# A minibinder interface with Pseudoalteromonas phage tail protein X

The starting design is a helical minibinder of 94 residues that lays its fourth helix against phage tail protein X from Pseudoalteromonas. The structures and binding effects described here are all predictions, and none has been measured.

Target sequence, possibly a single domain: MNSTVSRDGERWDQLAVRTLGRSDMDTVNSIIAANPQLLPSTRYATTLIAGLKINLPSIQQIPQQTVGTAPWRR

Starting design: SLSEEEVERIDEIAEEAKERLSGASSAEEKARVLRKVMRDLRRLLRENPSVEFEEALEELEEEFEHVNGTDSEGFLNQLGVQFLALAEEIKKAA

Computed backbone of the complex, before any changes:
Amino acid sequence: MNSTVSRDGERWDQLAVRTLGRSDMDTVNSIIAANPQLLPSTRYATTLIAGLKINLPSIQQIPQQTVGTAPWRR
Amino acid sequence: SLSEEEVERIDEIAEEAKERLSGASSAEEKARVLRKVMRDLRRLLRENPSVEFEEALEELEEEFEHVNGTDSEGFLNQLGVQFLALAEEIKKAA
């Protein structure tokens, strides 16, 4: 999946779970960064309005966090 | 218009917050980190007033007050991203 459509009142972390299955800071930040065409007021809003096309990063481009992401800790 | 010392202070705020949020094992720990970030940024803006950034900080602080405990960790992760982005924007305006 390389894009999705935002839902009314959806938070960025909820969108991250729905589309990429993760809501860690690196995942959320990577999604926001993939959409530079959105105004800063939209990119850094807590909730989204419905109908925005949201581009998604590839999972392999999301940085690993050190806590809770080590393979042996899954 | 931020001094070199204040730019360095913003970098310290952001780096400490990133490290502590990465290492946090609970929503409560994440919330404590974000409260410190809010306090540090508010102090910086009191010393360097900016209507634009003061309003942005206030908006994020209001959103933080709406966090409740049942599914808060993802929301706190998102707020962490937003607060760190604000810190970076303040630094860029220097």
């Amino acid at each position: 999946m390389n894009s999705t459509v935002s839902r009314d009142g959806e938070r960025w972390d909820q969108l991250a779970v729905r589309t990429l299955g993760r809501s860690d800071m690196d995942t959320v930040n990577s999604i926001i960064a993939a959409n530079p065409q959105l105004l800063p007021s939209t990119r850094y809003a807590t909730t989204l309005i419905a109908g925005l096309k949201i581009n998604l990063p590839s999972i392999q481009q999301i940085p690993q966090q050190t806590v809770g992401t080590a393979p042996w800790r899954r | 218009s931020l001094s070199e010392e204040e730019v360095e202070r913003i970098d310290e705020i952001a780096e400490e917050a990133k490290e502590r949020l990465s290492g946090a094992s609970s929503a409560e720990e994440k919330a404590r980190v974000l409260r410190k970030v809010m306090r540090d940024l508010r102090r910086l803006l009191r010393e360097n007033p900016s209507v634009e950034f003061e309003e942005a900080l206030e908006e994020l602080e209001e959103e933080f007050e709406h966090v409740n405990g049942t599914d808060s960790e993802g929301f706190l992760n998102q707020l962490g991203v937003q607060f760190l982005a604000l810190a970076e924007e303040i630094k860029k305006a220097a």

On helix 4 of the binder, Phe75 and Gln78 meet the target's Arg11–Asp13 stretch and Thr46. Binder Asn77 and Val81 lie around target Met25, while binder Gln82 and Ala85 face target Tyr44. Outside this helix, the binder's Leu21 touches target Met25, its Glu63 meets target Thr46, and its Asp71 forms a salt bridge with target Arg11.

Each candidate is made by swapping residues in the reference, meaning the best binder design so far, and is judged against it.

## Helix 4 near target Asp13 and Met25

The first candidate carries p.Gly74Lys, at a glycine that only grazes target Asp13 and Ser23. Its predicted grip on the target loosens sharply. No reliable binding mode emerges. Lysine might in principle pair with the aspartate, but a long side chain probably lacks room where the helix runs so close to the target.

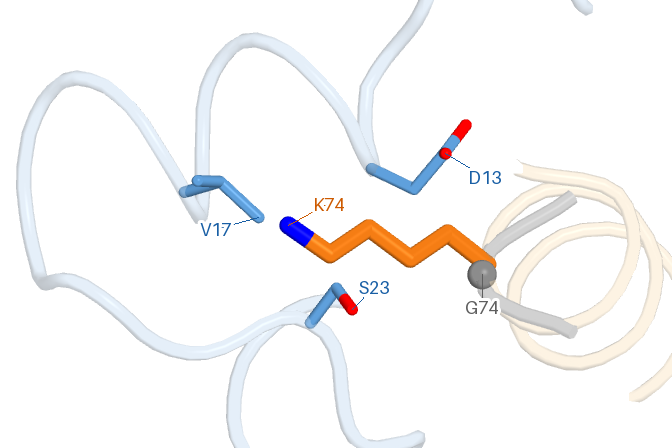
The p.Gly74Lys variant, laid onto the reference pose near target Asp13, Val17 and Ser23, with the old side chain gray, the new one orange and target residues blue. Dashes in these pictures mark polar contacts in a single prediction; a bond that most other predictions lack is treated as absent in the text.

The swap p.Gln78Tyr replaces a glutamine that hydrogen-bonds to the backbone of target Trp12, Asp13 and Thr46 and rests against Trp12 and Asp13. This variant is predicted to be a much weaker binder than the reference, and its placement is uncertain. Glutamine's slim amide both donates and accepts hydrogen bonds, in a geometry that a bulky phenol is unlikely to reproduce.

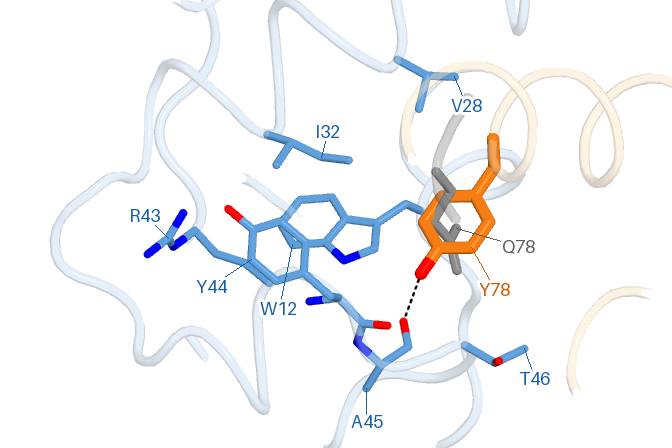
The p.Gln78Tyr swap among target Trp12, Val28, Ile32 and Arg43 to Thr46.

Binder Phe75 lies against target Arg11 and Thr46 and makes a backbone hydrogen bond to Asp13. With p.Phe75Val in place, the binder is expected to bind less well. Its new contacts cannot be assigned with confidence. Valine is hydrophobic, but probably too short to cover the surface that the ring does.

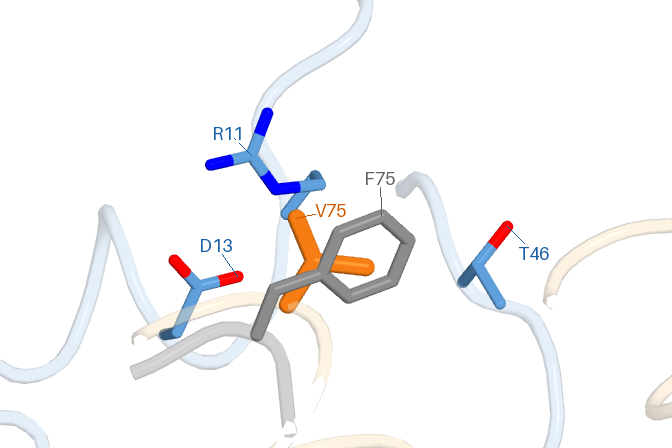
The p.Phe75Val swap beside target Arg11, Asp13 and Thr46.

Next, p.Gln78His changes the glutamine that bonds to the target backbone at Trp12, Asp13 and Thr46. Grafting it onto the reference greatly loosens the modelled grip and leaves the pose unresolved. Histidine can also donate and accept hydrogen bonds, so polarity alone seems insufficient without the amide's reach and shape.

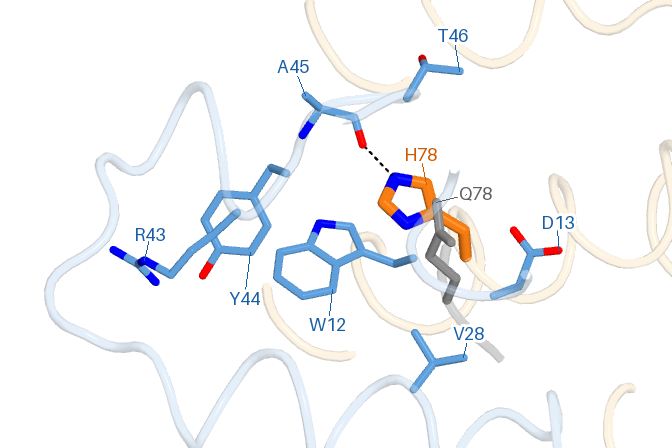
The p.Gln78His swap with target Trp12, Asp13, Val28 and Arg43 to Thr46.

The swap p.Gly80Pro falls on a glycine that just brushes target Met25. The candidate's computed hold weakens greatly, and no dependable complex results. Proline adds bulk close to the backbone and lacks the amide hydrogen that a helix needs, so it may both crowd and distort this segment.

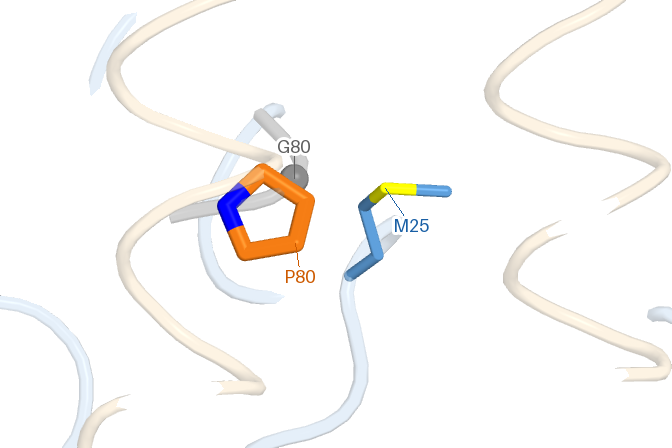
The p.Gly80Pro swap next to target Met25.

## The Val81 site, other helix 4 contacts and the end of helix 1

Binder Val81 nestles against target Met25, Val28 and Asn29. The p.Val81Tyr variant is predicted to bind far more weakly than the reference. It finds no clear position on the target, which suggests that a hollow suited to valine cannot accommodate an aromatic ring.

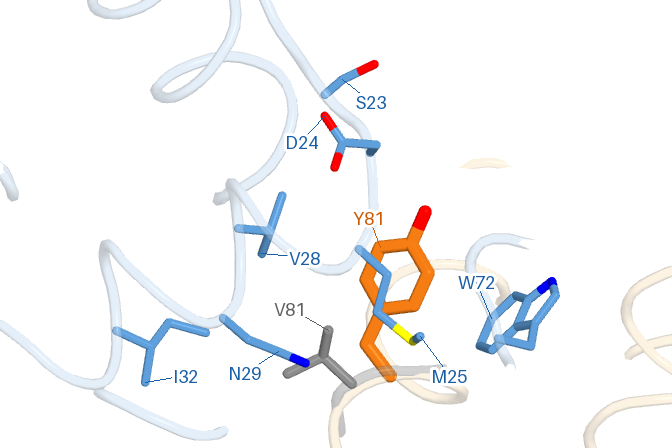
The p.Val81Tyr swap with target Ser23 to Met25, Val28, Asn29, Ile32 and Trp72.

With p.Phe75Gln, the ring covering target Arg11 and Thr46 gives way to a polar amide. The binder is expected to bind worse, and its pose is doubtful. Since valine also falls short, the site seems to favor a broad, flat side chain, of the kind that commonly lies well against arginine.

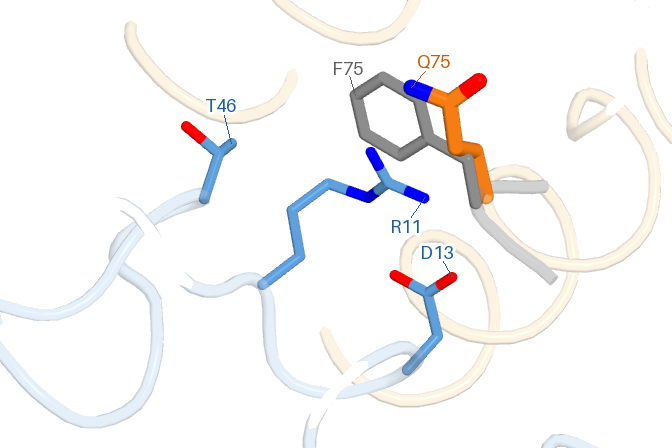
The p.Phe75Gln swap near target Arg11, Asp13 and Thr46.

One candidate combines p.Ala24Pro, at a loop residue with no persistent target contact, and p.Phe75Leu, at the ring beside target Arg11 and Thr46. Adding both to the reference severely loosens the predicted grip. No trustworthy pose is obtained. Loss of the ring may contribute, as may a stiffened loop, but the effects cannot be separated.

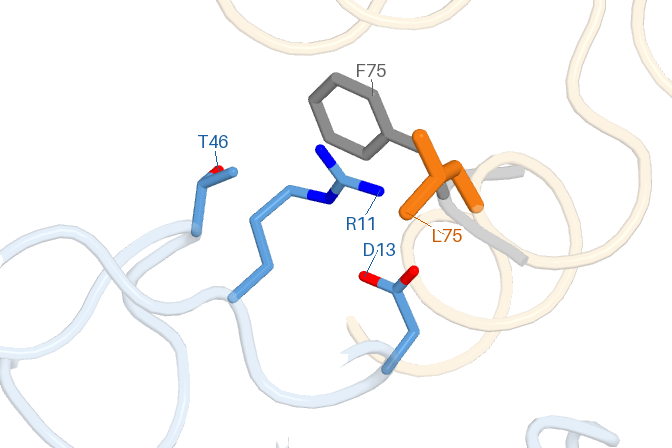
The p.Phe75Leu swap in the paired variant, laid onto the reference pose with target Arg11, Asp13 and Thr46.

The swap p.Val81Met puts a longer, flexible side chain where valine meets target Met25, Val28 and Asn29. The modelled grip slackens markedly, and the binder's position becomes uncertain. Methionine preserves hydrophobicity, so this result, like that for tyrosine, points to size and shape as the constraint.

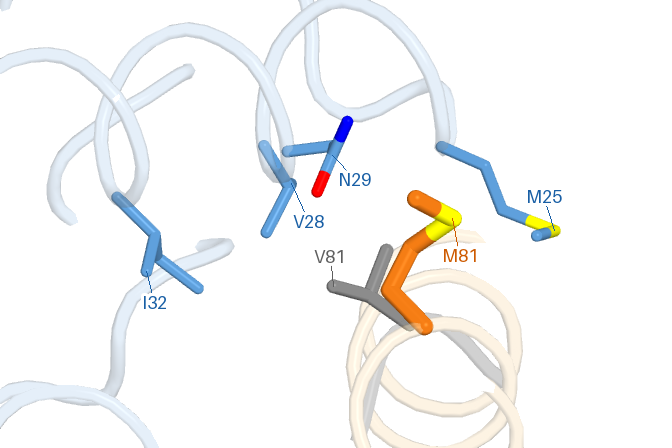
The p.Val81Met variant, laid onto the reference pose with target Met25, Val28, Asn29 and Ile32.

Another pairing joins p.Gly23Val, at a helix 1 position without lasting target contact, to p.Val81Trp, at the valine facing target Met25, Val28 and Asn29. This candidate is computed to be a far weaker binder, with no well-defined pose. Crowding by tryptophan would fit the other swaps at position 81, although p.Gly23Val may share responsibility.

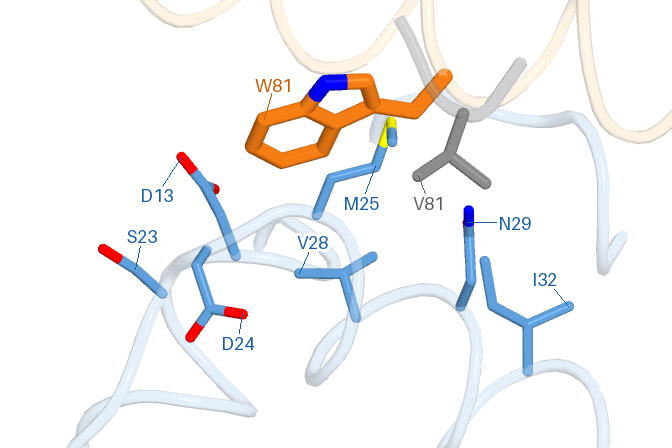
The p.Val81Trp swap among target Asp13, Ser23 to Met25, Val28, Asn29 and Ile32.

The swap p.Ala24Leu enlarges the binder's loop alanine, which makes no regular contact with the target. With it in place, the binder is expected to bind less well. The resulting complex is uncertain, and the contacts offer no explanation.

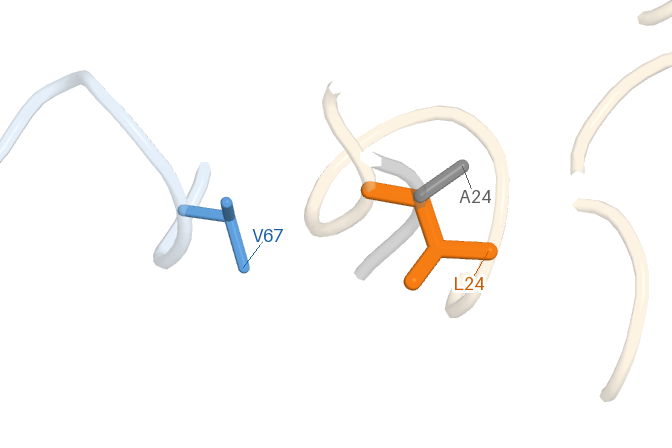
The p.Ala24Leu variant, laid onto the reference pose with target Val67.

In p.Gln78Lys, a charged amine replaces the amide that bonds to the backbone of target Trp12, Asp13 and Thr46. Introducing it greatly weakens the predicted grip, and no convincing pose remains. Lysine is long and flexible but can only donate hydrogen bonds. Together with tyrosine and histidine, it suggests a site closely matched to glutamine.

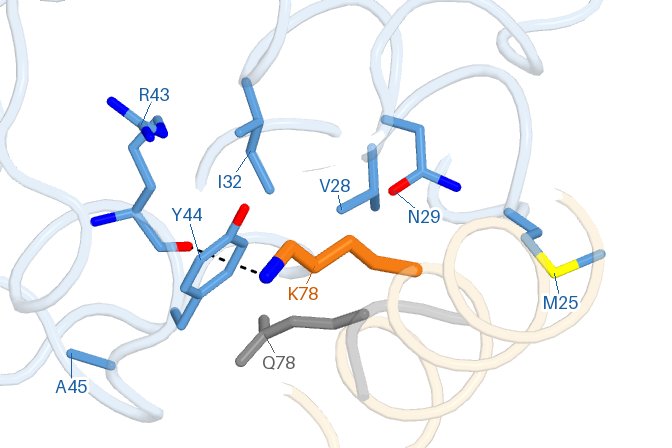
The p.Gln78Lys swap with target Met25, Val28, Asn29, Ile32 and Arg43 to Ala45.

## Helix 3 beside target Tyr44 and Thr46

The swap p.Ala56Ile enlarges a helix 3 alanine that has no sustained contact with the target. The predicted grip tightens greatly, and this candidate becomes the reference. Ile56 now presses against target Tyr44, and binder Gln82 gains a hydrogen bond to the backbone of target Arg43. The larger hydrophobic side chain probably fills a gap beside the tyrosine ring and steadies that part of the interface.

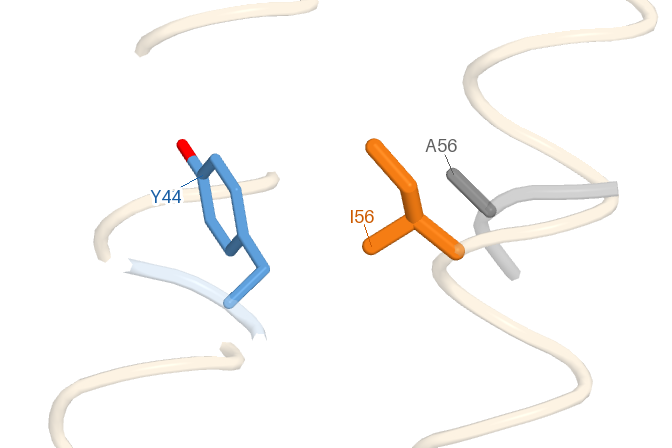
The p.Ala56Ile swap beside target Tyr44.

In this reference, binder Glu63 rests on target Thr46 without a hydrogen bond, and p.Glu63Asp shortens it by a methylene. The variant is predicted to be a stronger binder and is carried forward. Asp63 both touches and hydrogen-bonds to the threonine, although binder Gln78 loses contact with target Val28. The shorter acid plausibly holds its carboxylate at a better distance, with less flexibility to give up on binding.

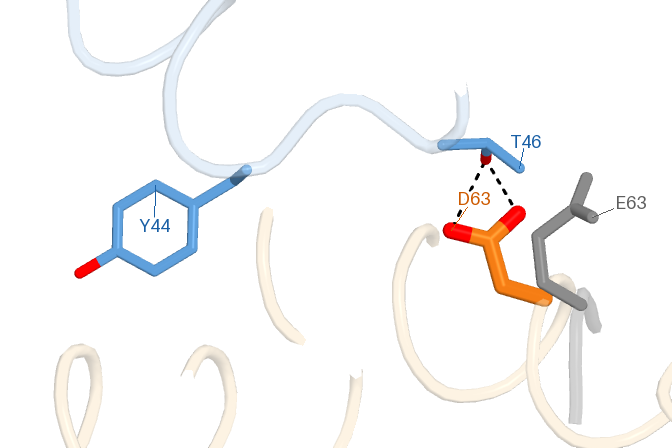
The p.Glu63Asp swap with target Tyr44 and Thr46.

## The flanks at target Met25 and Tyr44

The swaps p.Asn77Met and p.Glu89Asp come together. Binder Asn77 hydrogen-bonds to the backbone of target Ser23 and lies against Asp24 and Met25, whereas binder Glu89 scarcely reaches target Tyr44. With both swaps in place, the binder is expected to bind much worse.

The pose shifts, and Met77 retains only the contact with target Met25. Asp89 forms a salt bridge with target Arg43 and a hydrogen bond to Tyr44. Binder Lys18 and Asp71 gain salt bridges to target Asp26 and Arg11 respectively, and binder Gln78 gains contact with target Thr46. However, binder Asp63 leaves that threonine, and binder Phe75 loses its backbone bond to target Asp13. The new charge pairs apparently cannot offset the lost hydrogen bonds, though neither swap can be blamed alone.

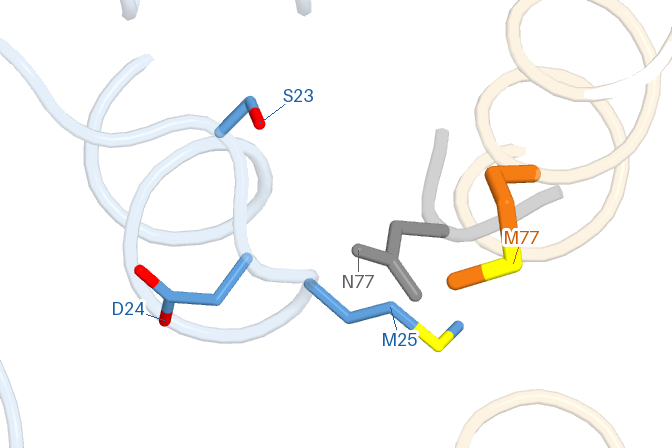
The p.Asn77Met swap beside target Ser23, Asp24 and Met25.

A candidate then pairs p.Leu21Ile with p.Ala85Met. Binder Leu21 lies on target Met25, while binder Ala85 touches target Tyr44 and shares a backbone hydrogen bond with it. Grafting the pair onto the reference improves the modelled grip, and both swaps are kept. Ile21 still meets target Met25. Met85 preserves the alanine's contacts and extends to target Ile32 and Arg43, and binder Lys18 gains a salt bridge with target Asp26. The methionine's wider coverage is an attractive explanation, but neither swap is tested separately.

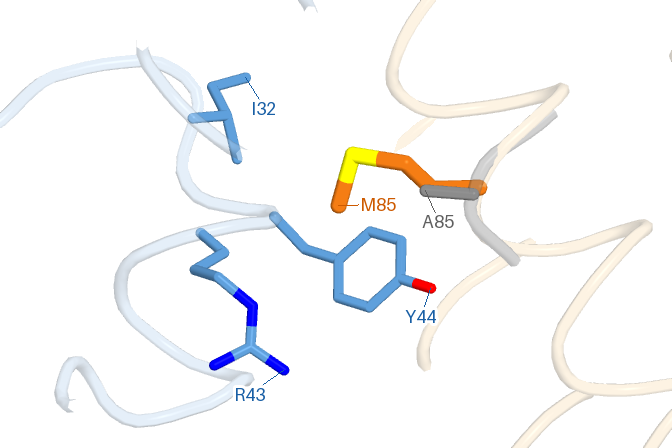
The p.Ala85Met swap among target Ile32, Arg43 and Tyr44.

The swaps p.Ile21Gln and p.Leu84Ile both concern target Met25, which binder Ile21 leans on and binder Leu84 only skims. The candidate's predicted grip loosens. Both new residues contact the methionine much as before, but the salt bridge from binder Lys18 to target Asp26 disappears. That loss, a polar glutamine beside methionine, or isoleucine's lower helix propensity could each contribute.

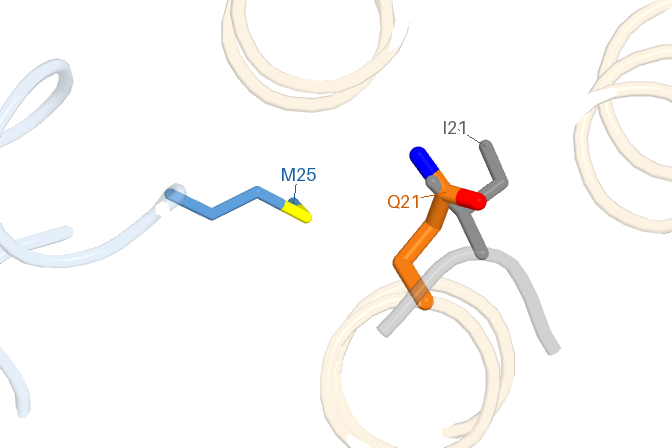
The p.Ile21Gln swap next to target Met25.

The swap p.Gly80Val adds a branched side chain at the glycine that lightly touches target Met25. This variant is predicted to be a far weaker binder than the reference. Val80 does sit against the methionine, and binder Gln78 regains target Val28. Yet Gln78 no longer rests against target Asp13, and binder Lys18 loses its salt bridge to target Asp26. As with proline, bulk here probably prevents the helix from seating closely.

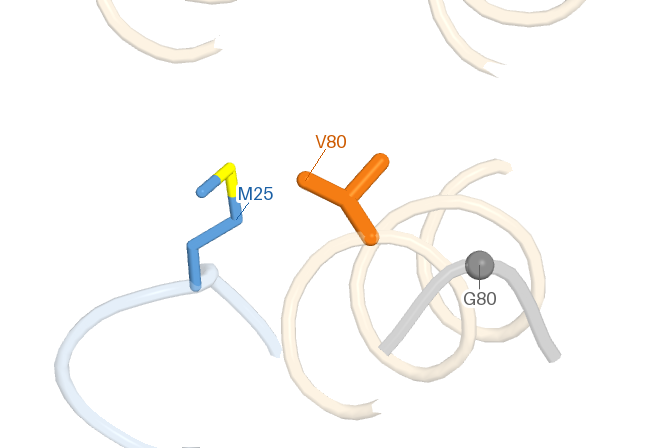
The p.Gly80Val swap beside target Met25.

## The interface as a whole

The best design carries p.Leu21Ile, p.Ala56Ile, p.Glu63Asp and p.Ala85Met. It is predicted to bind far better than the starting design, and its interface is modelled with confidence.

Final design: SLSEEEVERIDEIAEEAKERISGASSAEEKARVLRKVMRDLRRLLRENPSVEFEEILEELEEDFEHVNGTDSEGFLNQLGVQFLMLAEEIKKAA

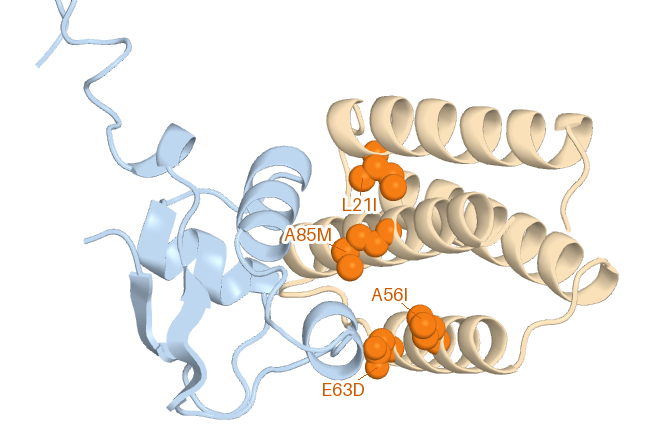
The whole final complex, with the target pale blue, the binder pale orange and the side chains that differ from the start as orange spheres.

The predictions favor a closely fitted helix 4. The binder needs glutamine at 78 for the target backbone at Trp12, Asp13 and Thr46, an aromatic ring at 75 over target Arg11, and compact valine at 81 against target Met25, Val28 and Asn29. Glycine is preferred at 74 and 80. Binder Asn77 and Gln82 supply further hydrogen bonds to the target backbone, though neither is tested alone.

Around this core, the predictions favor hydrophobic cover for target Tyr44, most clearly from binder Ile56, with Leu60 and Met85 alongside. A short acid at binder position 63 suits target Thr46. With less direct evidence, a hydrophobic residue at binder position 21 suits target Met25, while binder Lys18 and Asp71 complement target Asp26 and Arg11.

The changes to avoid are added bulk at binder positions 74, 80 and 81, replacement of Gln78, removal of the Phe75 ring, and leucine at 24. New contacts appear to help only when the central helix keeps its fit.